# Side-chain swaps in a minibinder for an ATP-binding protein

Our target was an ATP-binding protein: MSLKQAADILLAAYQAEVEYRHRRFIEDEATKTNIERLAAFLIRNDAKFGVMLCGVPGNGKTTLLYAFQSAVNWLNDIGHFEGKRAGIRIVDAKEVVMLAKDFEAFRNLRNMPMIAIEDMGREPIEVLDYGNILNPVVDMLEYRYNMQLFTFITTNLTKSQIREKYGNRIADRFNEMLEVIIFKNETYRDK

The starting minibinder had this sequence: MEVLEEYRDKLTEEDIEVLNEISDYLTEDDLEEIFRYIFGAEGDADVLLKKLKKVAVELMEEGEERKLMVVFSLYFRVVAVKRRKEEEEARQ

Backbone model:
């Protein structure tokens, strides 16, 4: 499968998600470029093992995530990926923190071939569990990076806000582990 | 096709043009079922996705890019409606 074919598939999935949400699809170069960058993850195994979509609040990042999930499911279903992938499990970052209290559930999520963590930055960084301090989202991402498991992250935080919330060491690890894509600022007009 | 006239207010002229050319792959009955699901949430998404997947694979093998994009559009619209139905059922 060529990069163009992957980008066309992802574009079709993105258009469907935009139209289903009763929004006007606007084809622009920034959206096209972001689709092409994400489509590369559908055809390459030698890129970074994760993607982070950064940007201001809006449905554009979540819409693109659902489109990516649908494209992966399609490609998996037709046998494009060797060894079949299980699709993308999407979880909220706060849900990851809640799951940290259940070791078996957390371990199962941690080992899934592909996951997406939505809305990183709104969860507590540290939680207490029987007197222990845990960093569930950081632990999840670091484990998955070391195990070469794909992770897709959305966040409304800027790069500077990520450093403020997680600290310099962890922010540098995120930049090492993830391809960061800046999702443009748009004001949506609902009609 | 009669089905395309029934749903004309929900389709673009380009969609109608390509869908008229795709009759060797999707019958009027197939399109009626697909449109009932996309626009009315009626029917069985899994049956429709299986039909659309088969057509998409055939069009990919034949290199019919223009028709393939319309079939992908239908496929992913069914997926989006299916996901919304599942989300609404989970709230109840």
């Amino acid at each position: 499968m060529s990069l163009k074919q992957a980008a066309d598939i992802l574009l079709a999935a993105y258009q469907a998600e935009v139209e289903y949400r009763h929004r006007r699809f606007i084809e622009d170069e920034a959206t096209k470029t972001n689709i092409e960058r994400l489509a590369a993850f559908l055809i390459r195994n030698d890129a970074k093992f994760g993607v982070m979509l950064c940007g201001v609040p809006g449905n554009g990042k979540t819409t693109l995530l659902y489109a990516f999930q649908s494209a992966v499911n399609w490609l998996n279903d037709i046998g494009h990926f060797e060894g079949k992938r299980a699709g993308i499990r999407i979880v909220d970052a706060k849900e990851v923190v809640m799951l940290a209290k259940d070791f078996e559930a957390f371990r199962n999520l941690r080992n899934m071939p592909m996951i997406a963590i939505e809305d990183m930055g709104r969860e507590p960084i540290e939680v207490l569990d029987y007197g222990n301090i845990l960093n569930p989202v950081v632990d999840m991402l670091e484990y998955r990076y070391n195990m070469q498991l794909f992770t897709f992250i959305t966040t409304n935080l800027t790069k500077s806000q990520i450093r403020e919330k997680y600290g310099n060491r962890i922010a540098d690890r995120f930049n090492e582990m993830l391809e960061v894509i800046i999702f443009k600022n748009e004001t949506y007009r609902d009609k | 096709m009669e089905v395309l006239e029934e749903y004309r207010d929900k389709l673009t002229e380009e969609d109608i043009e390509v869908l008229n050319e795709i009759s060797d792959y999707l019958t009027e009955d197939d399109l009626e079922e697909i449109f009932r699901y996309i626009f009315g949430a009626e029917g069985d998404a899994d049956v429709l996705l299986k039909k659309l997947k088969k057509v998409a694979v055939e069009l990919m093998e034949e290199g019919e890019e223009r028709k393939l994009m319309v079939v992908f559009s239908l496929y992913f619209r069914v997926v989006a409606v299916k996901r919304r139905k599942e989300e609404e059922e989970a709230r109840q």

Every structure and binding outcome here was computed rather than measured.

## 1. Positions 56 and 76

The first candidate combined p.Ala56Glu and p.Phe76Leu, and the predicted effect was strongly negative. Ala56, on binder helix 4, had rested against target Trp74, while Phe76, on helix 5, had covered the target's Ile9, Ala12, Ala13, Ser70, Ala71 and Trp74. A charge beside this largely nonpolar patch may have been costly, but no reliable pose emerged to tell us. The starting design remained the incumbent.

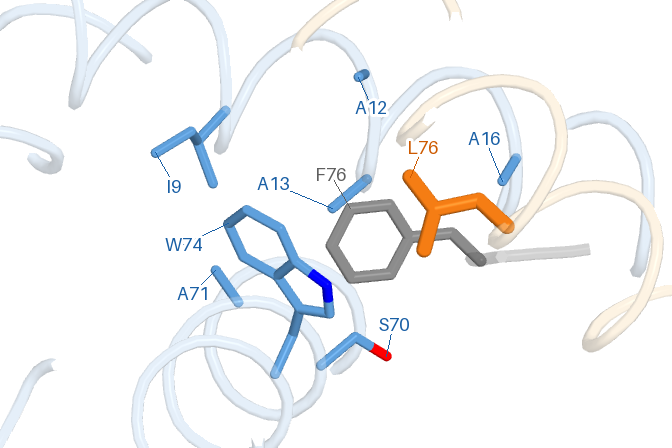
Binder p.Phe76Leu near target Ile9, Ala12 and Trp74, with the old side chain gray, the new one orange and target residues blue. The close-ups each come from a single predicted structure, whose polar contacts are dashed; some don't hold up in repeat predictions, and the text doesn't count them.

## 2. Positions 83 and 84

Together, p.Arg83Glu and p.Arg84Glu were predicted to diminish binding, so the incumbent stayed. Binder Arg83 had formed a salt bridge with target Glu17. Glutamate put two negative charges together, plausibly outweighing its new hydrogen bond to target Ser70. Binder residue 84 still touched target Tyr20 but lost its hydrogen bond there.

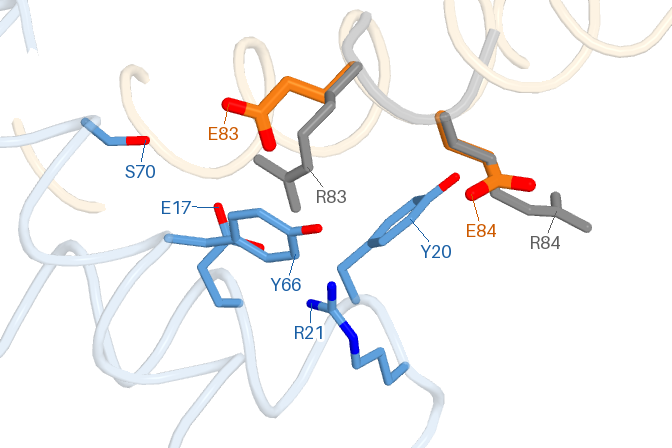
Binder p.Arg83Glu and p.Arg84Glu near target Glu17, Tyr20 and Ser70.

## 3. Positions 53 and 77

With p.Lys53Ser and p.Arg77Lys, the predicted effect was positive, giving us a new incumbent. Binder residue 53 traded a salt bridge to target Asp77, and the surrounding packing, for a hydrogen bond to Trp74. Binder Lys77 gained a salt bridge to target Glu19. The binder's Val57 and Met60 also reached target Ile78 and Trp74, respectively, although its Phe76 lost Trp74. Perhaps the small serine let helix 4 settle differently.

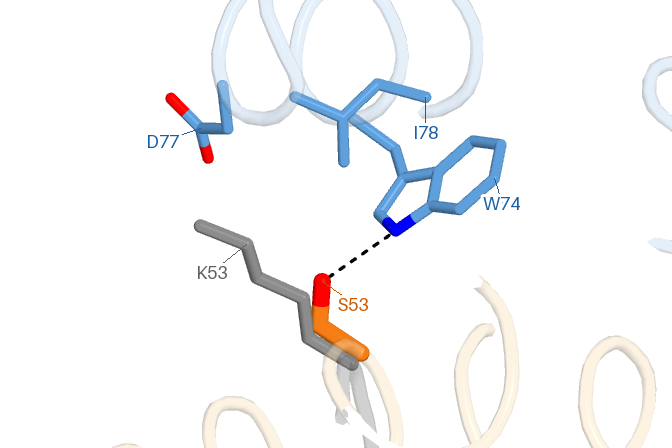
Binder p.Lys53Ser beside target Trp74, Asp77 and Ile78.

## 4. Positions 76 and 79

Next came p.Phe76Ala and p.Val79Leu, which left predicted binding about level and the incumbent in place. Alanine gave up most of the ring's packing, but binder Leu79 settled against target Ser70, and binder Ile38 and Leu68 met target Tyr20 and Trp74, respectively. Those gains may have compensated.

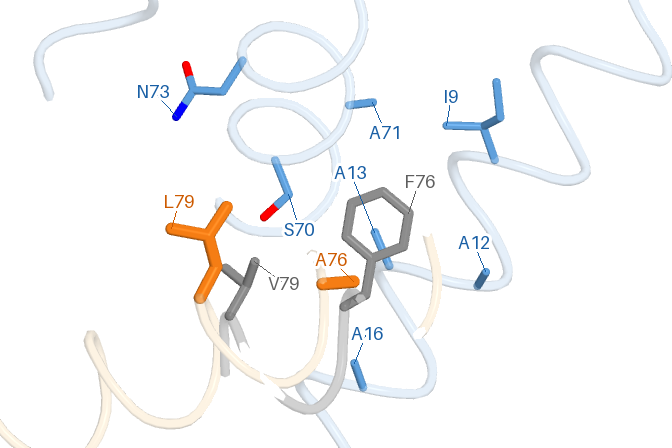
Binder p.Phe76Ala and p.Val79Leu near target Ala13, Ala16 and Ser70.

## 5. Positions 75 and 83

The pair p.Tyr75Asp and p.Arg83Glu was predicted to diminish binding sharply and was dropped. Binder Tyr75 had leaned on target Trp74, which aspartate only grazed, and binder residue 83 again lost its bridge to target Glu17. Both aromatic packing and charge pairing probably suffered.

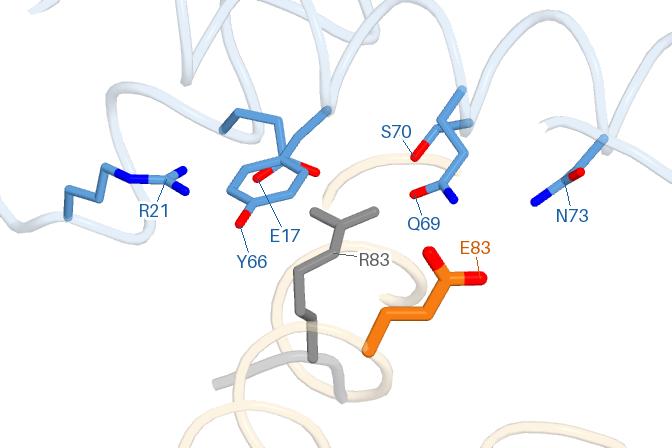
Binder p.Arg83Glu near target Glu17, Gln69 and Ser70.

## 6. Position 80

A single swap, p.Ala80Val, was predicted to boost binding, and this candidate became the incumbent. On binder helix 5, alanine had reached only target Tyr20, whereas valine also met Ala16 and Glu17. Its two extra methyl groups apparently filled spare room, although binder Lys77 and Val81 lost some packing.

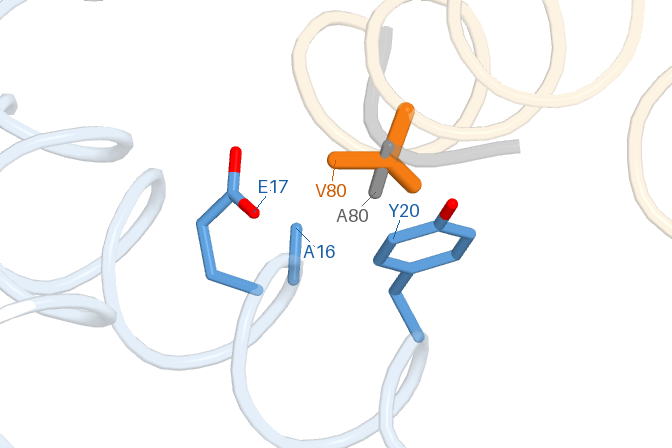
Binder p.Ala80Val beside target Ala16, Glu17 and Tyr20.

## 7. Positions 56 and 76

For p.Ala56Leu with p.Phe76Leu, the predicted effect was strongly negative, and neither was kept. Binder Leu56 still touched target Trp74, but binder Leu76 lost target Ile9, Ser70 and Ala71 while gaining Ala16. The salt bridge to target Glu19 vanished too, suggesting that helix 5 sat less well.

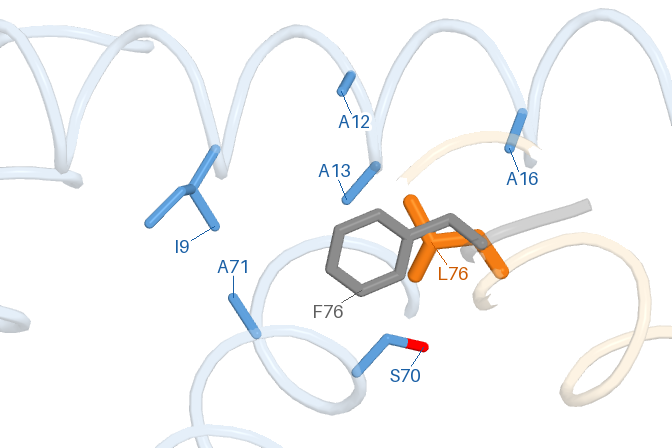
Binder p.Phe76Leu near target Ile9, Ala16 and Ser70.

## 8. Position 69

What about p.Met69His? Its predicted effect was neutral, and the incumbent held. Methionine, early in binder helix 5, had lain against target Asp8. Histidine scarcely reached it, suggesting that this contact contributed little.

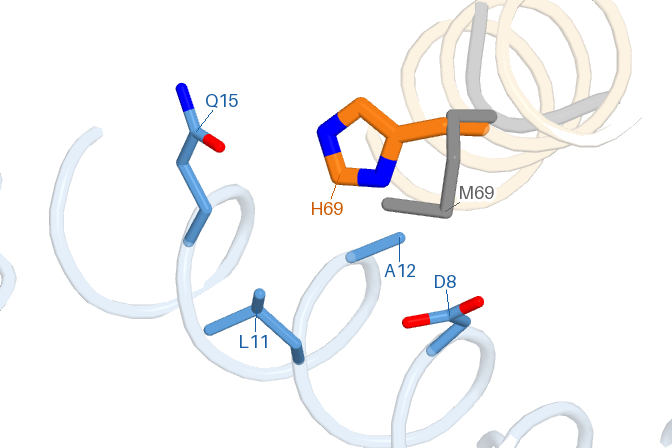
Binder p.Met69His near target Asp8, Leu11 and Ala12.

## 9. Position 6

The charge reversal p.Glu6Lys left predicted binding essentially unchanged and was not retained. Neither side chain, on binder helix 1, made lasting contact with the target.

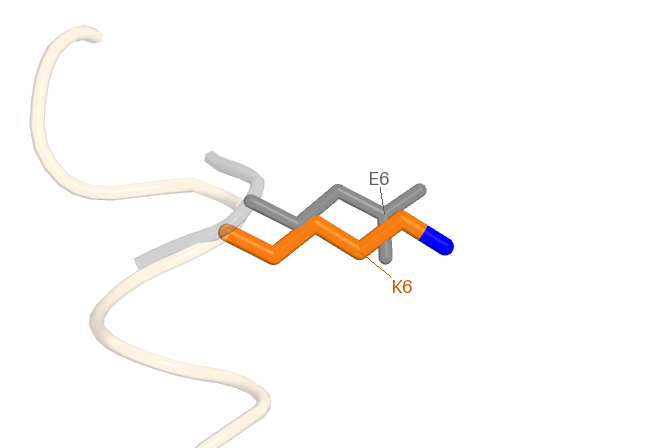
Binder p.Glu6Lys, with no target residue close enough to draw.

## 10. Positions 60 and 76

Combining p.Met60Tyr and p.Phe76Trp was predicted to diminish binding greatly, so the incumbent stood. Binder residue 60 lost its packing against target Trp74. Binder Trp76 kept target Ser70 and Ala71 but lost Ile9, Ala12 and Ala13. Notice that the larger ring no longer spanned both target helices, perhaps because it fitted poorly between them.

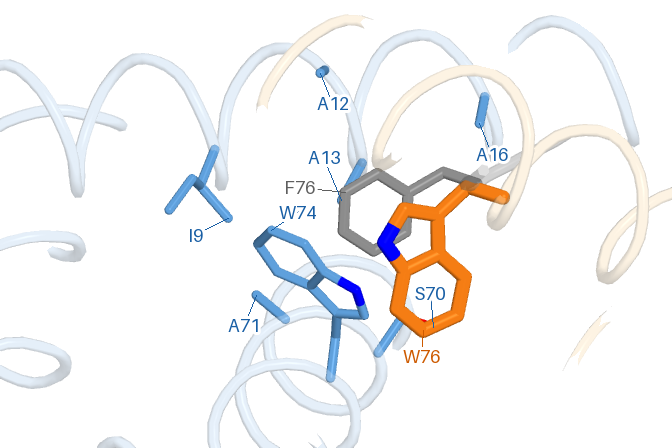
Binder p.Phe76Trp near target Ile9, Ser70 and Ala71.

## 11. Position 85

With p.Lys85Arg, the predicted effect was neutral, and the incumbent carried on. Although this position lay on binder helix 5, neither residue steadily engaged the target.

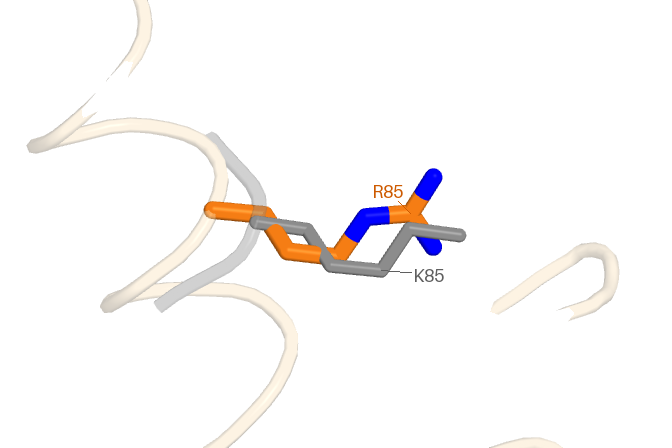
Binder p.Lys85Arg, with no target residue within drawing range.

## 12. Position 69

The swap p.Met69Ser made little difference to predicted binding and was set aside. Serine lost the packing against target Asp8 altogether. As with histidine, binder Glu65 also ceased to sit near that like-charged aspartate, which may have offset the loss.

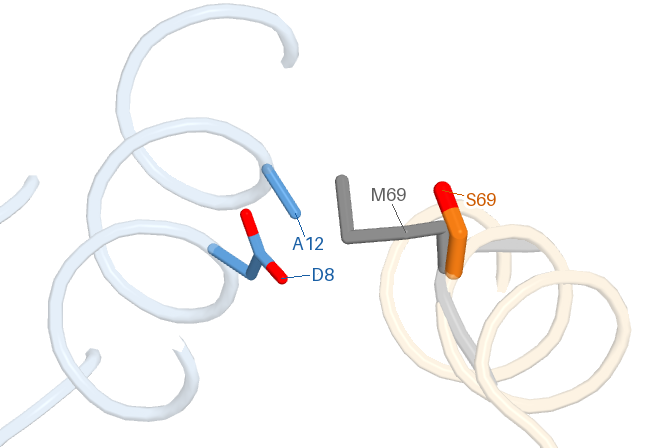
Binder p.Met69Ser near target Asp8 and Ala12.

## 13. Positions 67 and 80

The predicted effect of p.Lys67Glu with p.Val80Lys was negative, leaving the incumbent in place. Binder residue 67 had no stable target contact either way. Binder Lys80 kept valine's packing partners and added a salt bridge to target Glu17 and a hydrogen bond to Ser70. The contacts alone did not explain the decline, though partly burying a charge can be expensive.

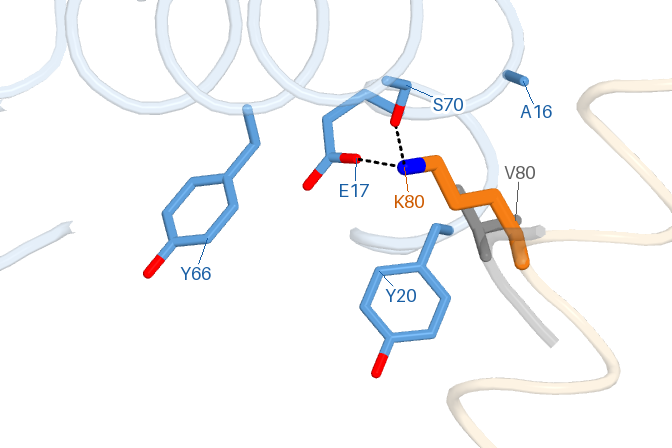
Binder p.Val80Lys near target Glu17, Tyr20 and Ser70.

## 14. Position 80

On its own, p.Val80Thr was predicted neither to boost nor to diminish binding, so valine stayed. Threonine, similarly small and branched, touched the same target residues: Ala16, Glu17 and Tyr20. Shape seemed to matter more here than strict hydrophobicity.

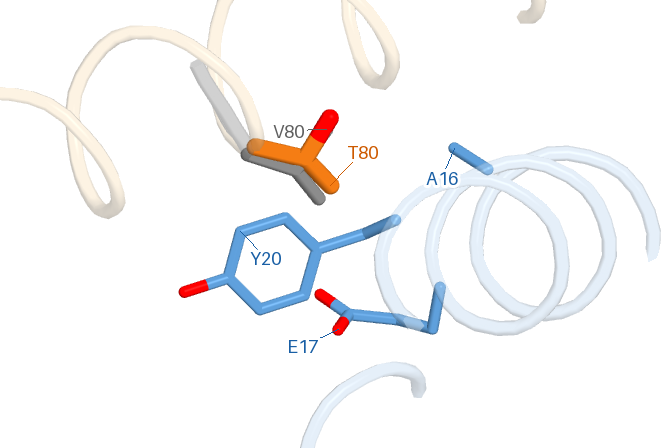
Binder p.Val80Thr beside target Ala16, Glu17 and Tyr20.

## 15. Positions 80 and 87

Pairing p.Val80Tyr with p.Glu87Trp was predicted to diminish binding, and neither went forward. Binder Tyr80 kept target Tyr20 but lost Ala16 and Glu17, perhaps being too bulky for that space. Farther along the binder helix, Trp87 lost glutamate's hydrogen bond to target Tyr20. Either loss could have mattered.

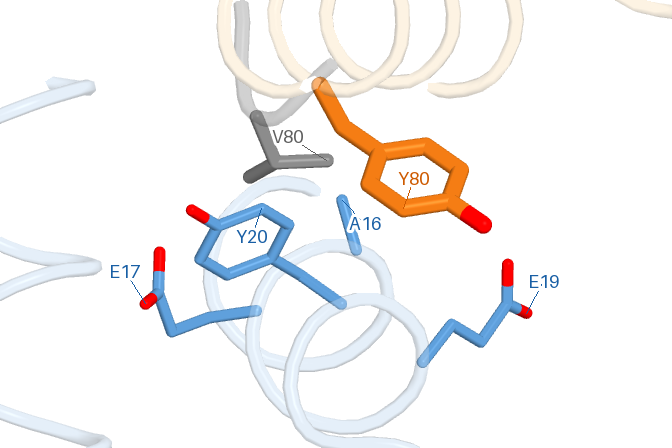
Binder p.Val80Tyr near target Ala16, Glu17 and Tyr20.

## 16. Positions 68 and 77

For p.Leu68Tyr and p.Lys77Arg, the predicted effect was positive, and both entered the incumbent. Where leucine had made no steady contact, binder Tyr68 lay against target Asp8 and hydrogen-bonded to it. Binder Arg77, the starting residue restored, kept the bridge to target Glu19. Meanwhile, binder Val57 gained target Trp74, and binder Met60 gained target Met1 and Ile9. Tyrosine's reach and hydroxyl plausibly suited the aspartate, but neither swap was tested alone.

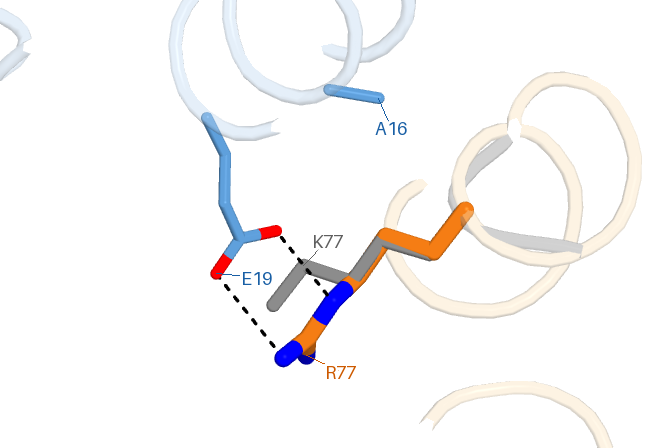
Binder p.Lys77Arg beside target Ala16 and Glu19.

## 17. Positions 75 and 76

Together, p.Tyr75Gly and p.Phe76Leu were predicted to diminish binding severely and were discarded. Binder Gly75 hardly met target Trp74, binder Leu76 exchanged target Ile9 and Ala71 for Trp74, and the pose shifted. Removing two aromatic rings may have undone the fit, and glycine can also weaken a helix.

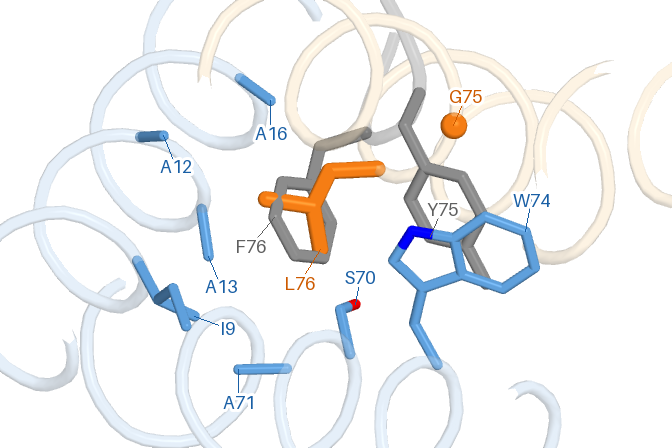
Binder p.Tyr75Gly and p.Phe76Leu near target Ile9, Ala71 and Trp74.

## 18. Positions 57 and 60

With p.Val57Ile and p.Met60Ile, the predicted effect was neutral, and the incumbent remained. On binder helix 4, Ile57 added contact with target Ile78. Binder Ile60, shorter than methionine, kept target Gln5 but lost Met1, Ile9 and Trp74. Gain and loss may have cancelled.

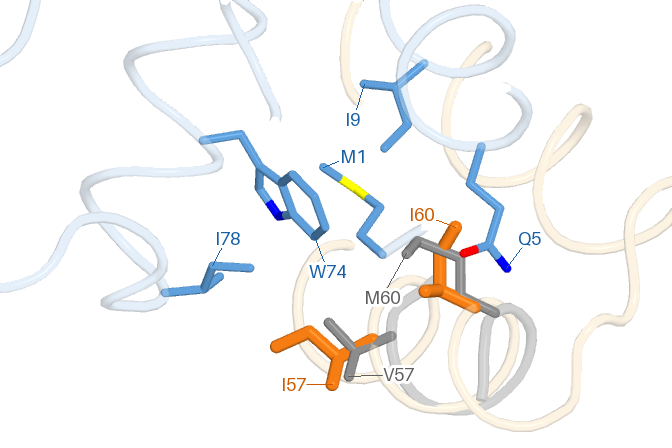
Binder p.Val57Ile and p.Met60Ile near target Gln5, Trp74 and Ile78.

## What the predictions favored

Candidate 16 was the best overall, with this sequence: MEVLEEYRDKLTEEDIEVLNEISDYLTEDDLEEIFRYIFGAEGDADVLLKKLSKVAVELMEEGEERKYMVVFSLYFRVVVVKRRKEEEEARQ

It differed from the start by p.Lys53Ser, p.Leu68Tyr and p.Ala80Val, and was predicted to bind far better, through a confidently modelled interface.

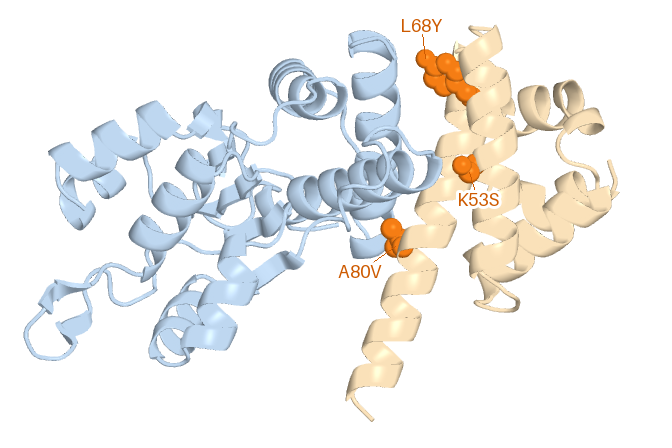
The final complex, with the target pale blue, the binder pale orange and side chains that differ from the start as orange spheres.

So what did this target want? The predictions favored nonpolar coverage of its Ile9, Ala12, Ala13 and Trp74, supplied by the binder's aromatic Phe72, Tyr75 and Phe76, with Val57 and Met60 alongside. At binder position 80, they favored a small branched residue, valine or threonine. Around that core, the best design offered polar partners: binder Ser53 for target Trp74, Tyr68 for target Asp8, and positive charges at 77 and 83 for target Glu19 and Glu17. Binder positions 6, 69 and 85 tolerated the swaps tried.

The warnings all came from paired swaps, so individual blame remained uncertain. The predictions disfavored binders with glutamate at 83, lysine or tyrosine at 80, glutamate or leucine at 56, or no ring at 75. They also disfavored every candidate with leucine or tryptophan at 76, and tolerated losing Phe76 only when alanine replaced it alongside leucine at 79.